The starting design was a nanobody directed at an antibiotic biosynthesis monooxygenase from Croceimicrobium.

Target sequence: MITHWKGDPPTAPYYAVIFISQKSEQLDGYAEADAEMMSEAQKQEGYLGYSSSGEPKQGIFISYWKDQESIQKWRAHSGHIQAKQNGKQSWYNYYHSIIAKVERSVIHGEWLEGIQ

Starting nanobody: QVQLVETGGGLVQAGGSLRLSCAASGNTSSIDDMGWFRQAPGKQRELVAAITVGGVTNYADSVKGRFTISRDNTKGSVYLQMNSLKPEDTAVYYCAAWEFLSLGVGIFYWGRGTQVTVSS

A model of the two together, with the target as the first chain:
Amino acid sequence: MITHWKGDPPTAPYYAVIFISQKSEQLDGYAEADAEMMSEAQKQEGYLGYSSSGEPKQGIFISYWKDQESIQKWRAHSGHIQAKQNGKQSWYNYYHSIIAKVERSVIHGEWLEGIQ
Amino acid sequence: QVQLVETGGGLVQAGGSLRLSCAASGNTSSIDDMGWFRQAPGKQRELVAAITVGGVTNYADSVKGRFTISRDNTKGSVYLQMNSLKPEDTAVYYCAAWEFLSLGVGIFYWGRGTQVTVSS
Repeated sequence: MITHWKGDPPTAPYYAVIFISQKSEQLDGYAEADAEMMSEAQKQEGYLGYSSSGEPKQGIFISYWKDQESIQKWRAHSGHIQAKQNGKQSWYNYYHSIIAKVERSVIHGEWLEGIQ
Repeated sequence: QVQLVETGGGLVQAGGSLRLSCAASGNTSSIDDMGWFRQAPGKQRELVAAITVGGVTNYADSVKGRFTISRDNTKGSVYLQMNSLKPEDTAVYYCAAWEFLSLGVGIFYWGRGTQVTVSS
């Protein structure tokens, strides 16, 4: 499991977009598409970081955002990226997407090796 | 399970206006975002405008200030007002609707398209 903050960990409140999924056997093009979406999200104003469970076939991916406006701008922007991926909907047997407000956040210790 | 039907295309002189409409029907409860794409002959399909359920918009640079996207969430409809049309706006315009999934691909629905032709 990996957590990465774009800068310092944010002070609550902020927002989490949570994606819970189980992948199918049909993953052609998935890694490239995932990398493109990650690259574009990191460029967005208000993007704060992500957490990932790191499991190959199922898991949780969380992106963190400053406010709901930032999420809405990302949604409006990401449509053209997703359109290029049309025909790849077979990547998942299951998914559950959630937008949640983080009211309280506490961090203890270091998560990532070699990062201060 | 979602059907999208475009109307309002046609032939128009340069400098003119058209209004495209798109109605969604079927299992629309999972649709988060909608938009318009276009494809000119020999070119890739490109985003023209997108609008979220919350009303936030995104426009291609080539149409900013000339096109306006709007949405009626109660009807499940999306509209594209196209003003100051240019010959380079000639394309098949497609209505699209999709689920928002963080960094993943959701189900993406397309209309059949409507032809817009701008004569000089």

Residues are numbered sequentially along each chain, not by an antibody scheme. The nanobody's CDR3 reached between the target's strands and helices, with Phe100, Leu101, Leu103 and Val105 against largely nonpolar side chains. CDR1, CDR2 and part of the framework lay along the target's helical stretch from Gln72 to Ala83, where binder Asp32 and Asp33 formed salt bridges with target Arg75. All structures and outcomes described here were computed, not measured. Each variant was made from, and compared with, the best design so far, called the incumbent.

## Variant 1: L101K

The predicted call on L101K was much weakened binding. In CDR3, Leu101 had rested against Phe19 and Tyr95 on the target's strands. With lysine, no reliable pose emerged, so its contacts could not be read. A long, charged side chain was probably hard to accommodate beside these rings.

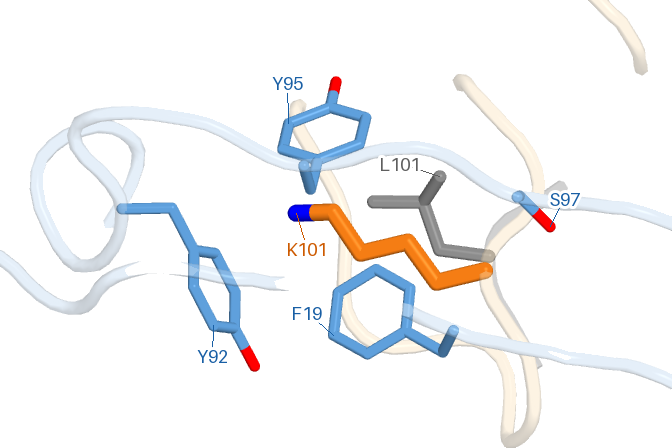
L101K near target Phe19, Tyr92, Tyr95 and Ser97, with the old side chain gray, the new one orange and target residues blue. Here and below, any dashes link polar atoms that lie close in one sampled model; the text goes by what most predictions agree on, which may be fewer bonds.

## Variant 2: I107L

According to the prediction, I107L made the binder no better or worse at holding the target. Both isomers only grazed target Gln89 and Tyr95, so the branching of this CDR3 side chain seemed to matter little.

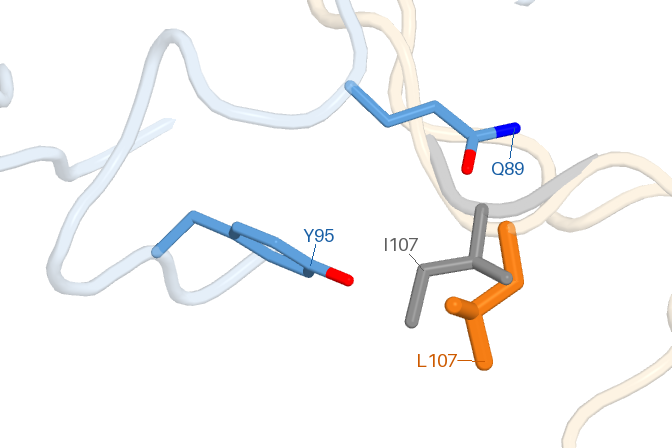
I107L beside target Gln89 and Tyr95.

## Variant 3: V53S+V105F

The V53S+V105F variant was probably the stronger binder, and it became the incumbent. In CDR2, Val53 had hardly met target Arg75, whereas serine hydrogen-bonded to it, as did the backbone of binder Asp32. In CDR3, Val105 had touched target Gln85 and Trp91. Phenylalanine kept these, extended to Tyr30, Ala33, Asp34, Met37 and Gln82, and made a backbone hydrogen bond to Tyr92. Either the new polar link or the better-filled space could have helped, and this comparison could not separate them.

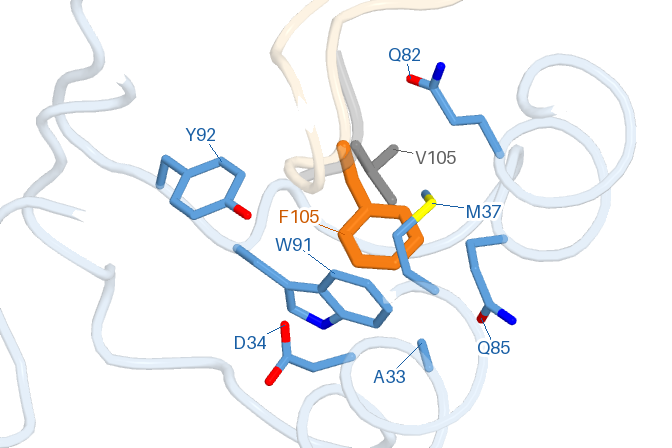
V105F among target Ala33, Asp34, Met37, Gln82, Gln85, Trp91 and Tyr92.

## Variant 4: L101M

L101M came out as a predicted loss for binding. Methionine kept leucine's contacts with target Phe19 and Tyr95 and added Ser97, but binder Phe105 lost its backbone bond to Tyr92. As with lysine, a longer side chain here may have disturbed the seating of the loop.

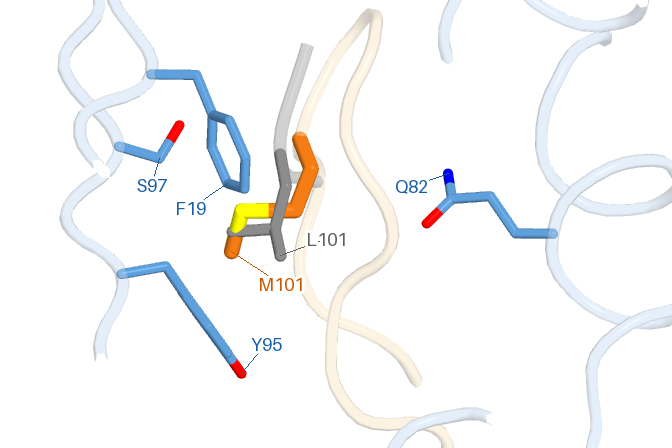
L101M near target Phe19, Gln82, Tyr95 and Ser97.

## Variant 5: A50I

Set against the incumbent, A50I was modelled as an equivalent binder. Ala50 in CDR2 had just brushed target Ala76, while isoleucine settled against Ala76 and Gly79. The backbones of binder Gly54 and Gly106 also gained hydrogen bonds to Gln72 and Gln89. The added contacts brought no evident benefit, and Ala50 stayed.

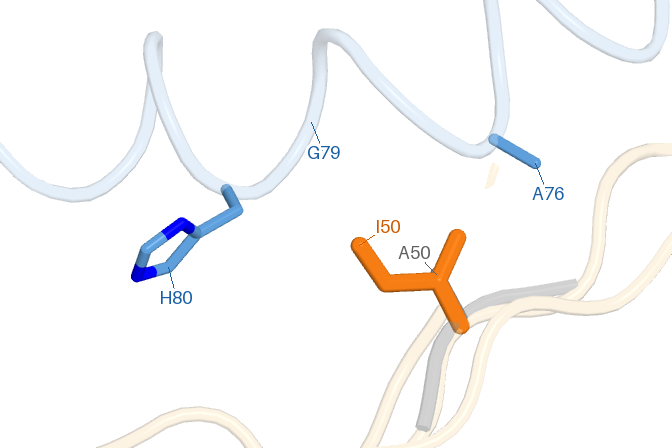
A50I facing target Ala76, Gly79 and His80.

## Variant 6: G104R

For G104R, the verdict was likely better binding, and the mutation was carried forward. Gly104 in CDR3 had made only glancing contacts. Arginine lay against target Phe19 and Phe61, hydrogen-bonded to Tyr30 and formed a salt bridge with Asp34. The site apparently suited both its hydrocarbon stem and its charged tip. Nearby, binder Ser102 gained a hydrogen bond to Trp65 and Leu103 reached Tyr47, although Phe100 lost Val17 and Phe105 lost Gln82 and its bond to Tyr92.

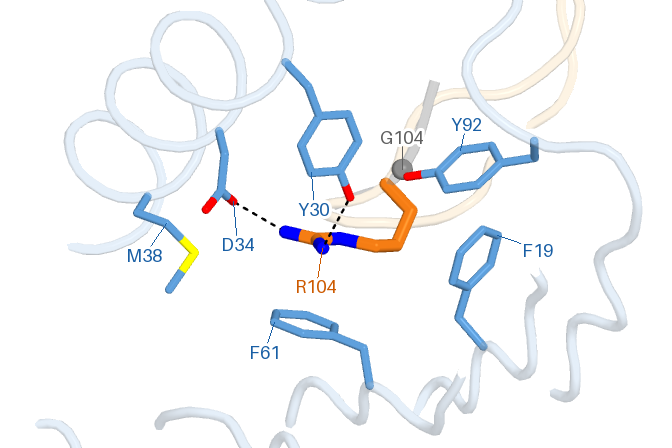
G104R among target Phe19, Tyr30, Asp34, Met38, Phe61 and Tyr92.

## Variant 7: L103F

With L103F, computed binding weakened relative to the incumbent. Leu103 in CDR3 had occupied a pocket lined by target Met37, Met38, Ala41, Tyr47, Phe61 and Trp74. Phenylalanine kept most of that lining but exchanged Trp74 for Ser63 and Trp65. Binder Ser102 lost its bond to Trp65, and both Arg104 and Phe105 lost Tyr30, suggesting that the larger ring displaced its neighbours.

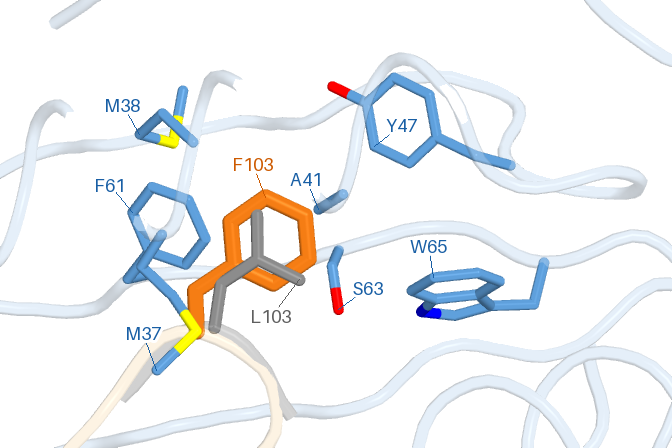
L103F among target Met37, Met38, Ala41, Tyr47, Phe61, Ser63 and Trp65.

## Variant 8: S102G

The prediction had S102G holding the target better, making it the new incumbent. Ser102 in CDR3 had touched target Val17 and hydrogen-bonded to Ser63 and Trp65. Glycine gave these up and made a backbone hydrogen bond to Trp74, while binder Phe100 recovered Val17. The extra room or backbone freedom was perhaps worth more than the hydroxyl's bonds.

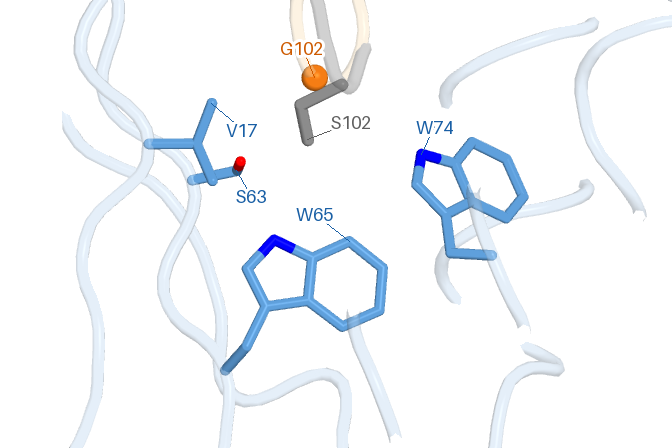
S102G near target Val17, Ser63, Trp65 and Trp74.

## Variant 9: A50V

A50V was probably as good a binder as the incumbent, and was not retained. Valine touched target Ala76, as alanine by now did. Binder Asp32 gained a salt bridge to Arg75, and framework Phe37 lost His80. As with isoleucine, added bulk here appeared tolerated but unrewarded.

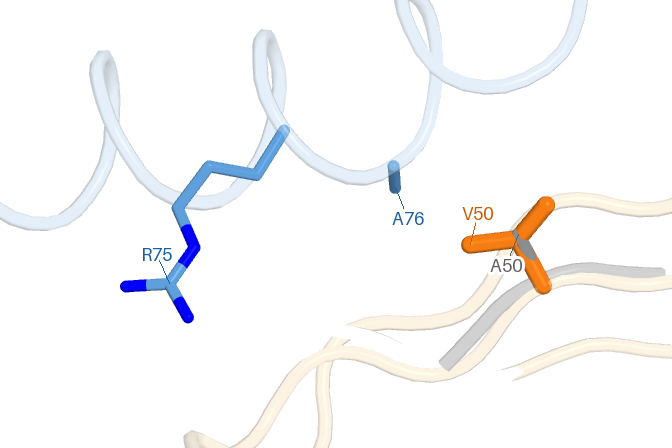
A50V beside target Arg75 and Ala76.

## Variant 10: F100L

F100L was a heavy loss for predicted binding. The ring of Phe100 in CDR3 had spanned target Val17 and Ile99 on the strands and Ile71, Trp74 and Arg75 on the helix. Leucine retained only Arg75 and Ile99. It probably left this pocket underfilled, and small gains at binder Phe105 and Ile107 did not compensate.

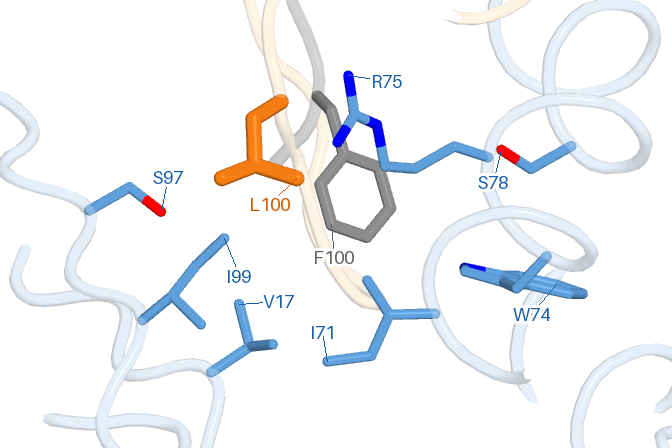
F100L among target Val17, Ile71, Trp74, Arg75, Ser97 and Ile99.

## Variant 11: N58Y

Set against the incumbent, N58Y was modelled as a far weaker binder. Asn58 in CDR2 had both touched target Ala76 and hydrogen-bonded to its backbone. Tyrosine kept the contact but lost the bond, which suggested that the short amide was an important anchor. New contacts from binder Asp32 to Arg75 and Trp110 to Asn86 did not offset the change.

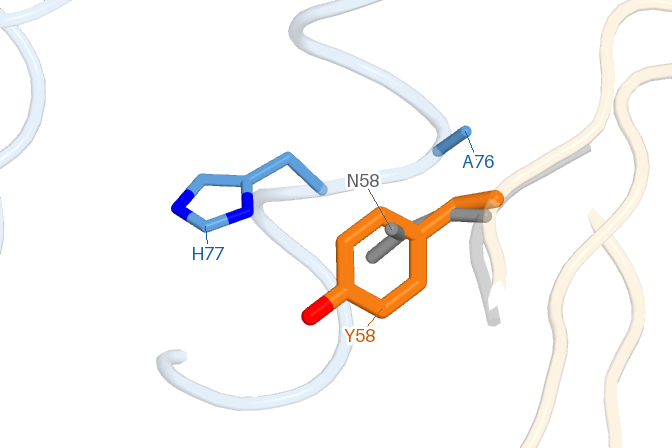
N58Y beside target Ala76 and His77.

## Variant 12: S53Y

For S53Y, the verdict was likely worse binding. Ser53 had hydrogen-bonded to target Arg75, which tyrosine merely skimmed. Binder Asp32 traded its backbone bond to Arg75 for a salt bridge, and Leu103 lost Met38. Tyrosine's hydroxyl presumably sat too far from the backbone to stand in for serine's.

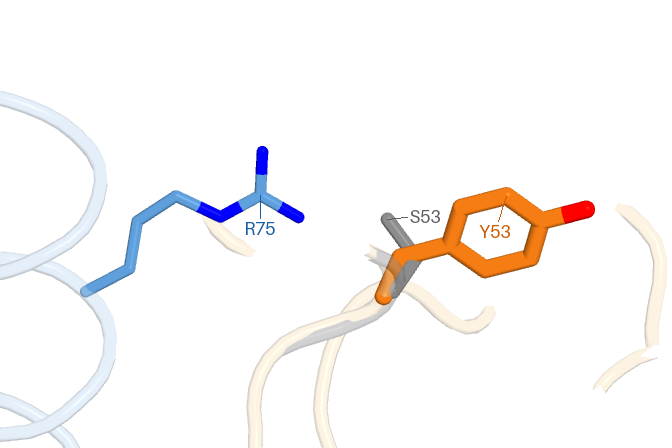
S53Y beside target Arg75.

## Variant 13: L101G

With L101G, computed binding improved, and the variant became the incumbent. Glycine surrendered leucine's packing against target Phe19 and Tyr95, and binder Glu99 and Leu103 each lost some packing too. In return, Phe100 made a backbone hydrogen bond to Ser97, while Phe105 gained contact with Gln82 and a backbone bond to Gln85. Together with the lysine and methionine results, this suggested a tight spot where having no side chain let the loop settle.

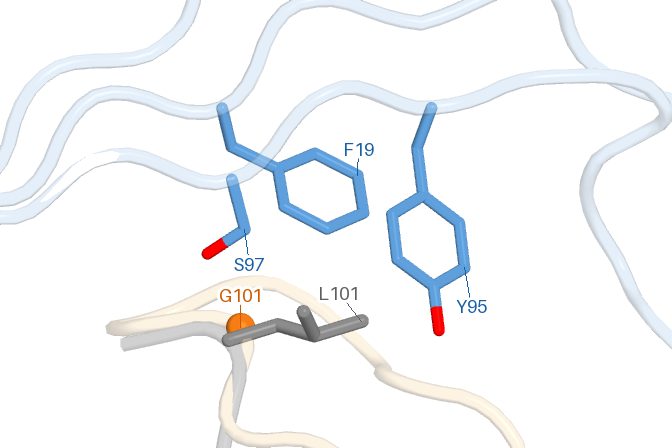
L101G near target Phe19, Tyr95 and Ser97.

## Variant 14: F105V

According to the prediction, F105V, a return to the starting residue, made the binder worse at holding the target. Valine kept target Gln82 and Trp91 and bonded to Tyr92 through its backbone, but no longer reached Tyr30, Ala33, Asp34 or Met37. The backbone bonds from binder positions 105 and 106 to Gln85 also disappeared. This single reversal supported a contribution from the ring itself, probably through filling the space between the helices.

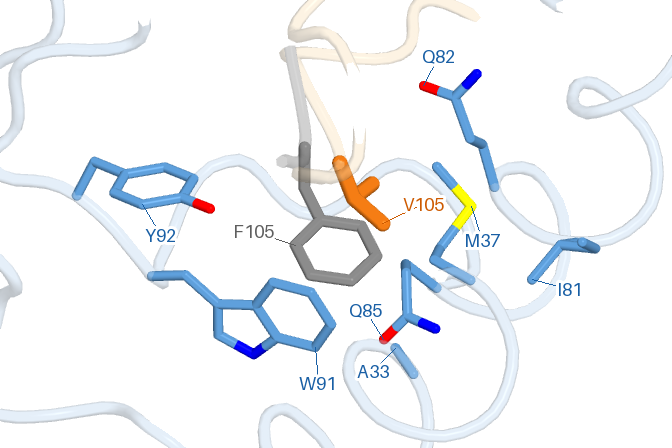
F105V among target Ala33, Met37, Gln82, Gln85, Trp91 and Tyr92.

## Variant 15: N58I

The N58I variant was probably a much weaker binder than the incumbent. Isoleucine touched target Ala76 and His77 but could not reproduce asparagine's hydrogen bond to the Ala76 backbone, and binder Phe105 lost its bond to Gln85. Two quite different replacements had now lost the Ala76 bond and fared badly, strengthening the case for the amide.

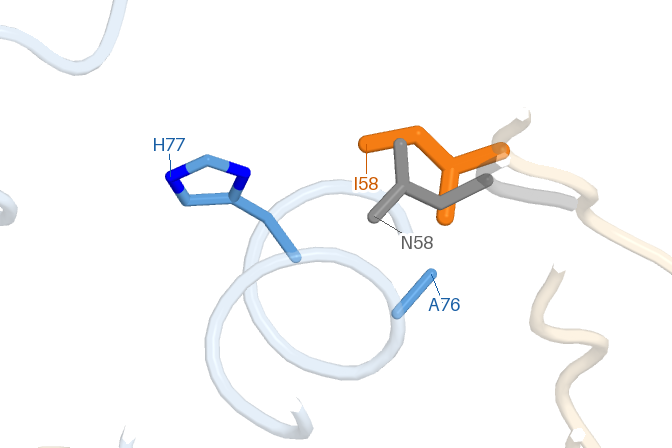
N58I beside target Ala76 and His77.

## Variant 16: G54L+F108M

G54L+F108M came out neutral for predicted binding, and the incumbent stood. In CDR2, leucine leaned on target Gln72, which Gly54 had scarcely reached. In CDR3, methionine kept the contacts of Phe108 with Gln82 and Ala83 but lost Gly79. Binder Asp32 gained a salt bridge to Arg75, while Phe105 lost Gln82 and its bond to Gln85. The mutations may each have been neutral or may have offset one another.

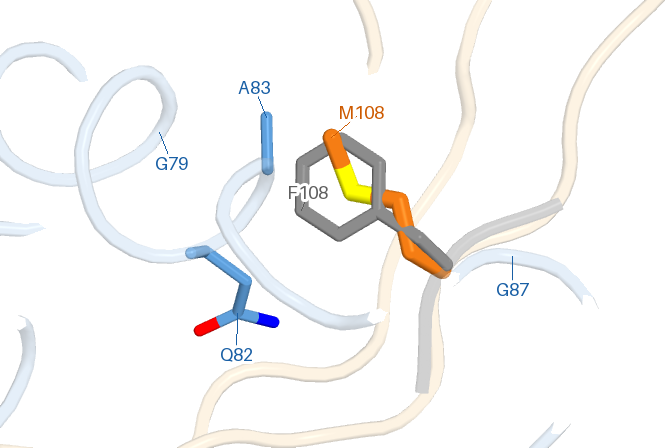
F108M near target Gly79, Gln82, Ala83 and Gly87.

## The final design and the target's preferences

The best design was variant 13, carrying V53S+L101G+S102G+G104R+V105F. It was predicted to bind far better than the start, with a confidently modelled interface.

Final nanobody: QVQLVETGGGLVQAGGSLRLSCAASGNTSSIDDMGWFRQAPGKQRELVAAITSGGVTNYADSVKGRFTISRDNTKGSVYLQMNSLKPEDTAVYYCAAWEFGGLRFGIFYWGRGTQVTVSS

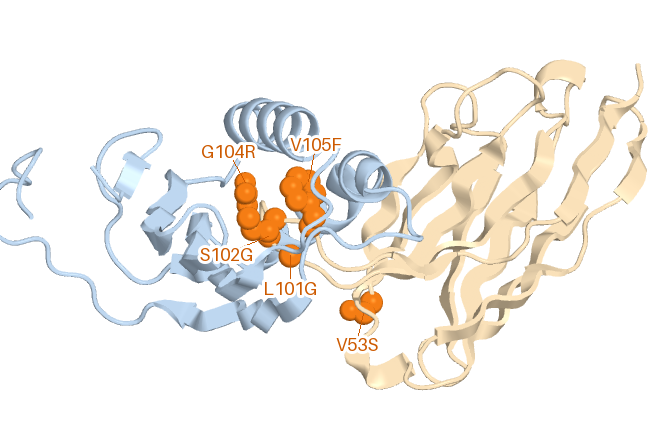
The final complex, with the target pale blue, the binder pale orange and side chains that differ from the start as orange spheres.

The predictions favored a CDR3 with well-fitted side chains on either side of a pair of glycines. Binder position 100 called for an aromatic ring beside target Trp74, and 103 for leucine in the pocket by Met37 and Phe61. Arginine at 104 paired with Asp34, and phenylalanine at 105 reached from Trp91 to Tyr30. Glycine did best at 101 and 102, even at the cost of direct contacts.

Along the target's helix, the models favored small polar groups on the binder: Asn58 for the Ala76 backbone and Ser53 for Arg75, alongside the untested Asp33 salt bridge. The substitutions tried at 50 and 107, and jointly at 54 and 108, made little difference. The predictions argued against shrinking the rings at 100 or 105, placing a long or charged side chain at 101, putting phenylalanine at 103, or trading the hydrogen bonds at 53 and 58 for bulk.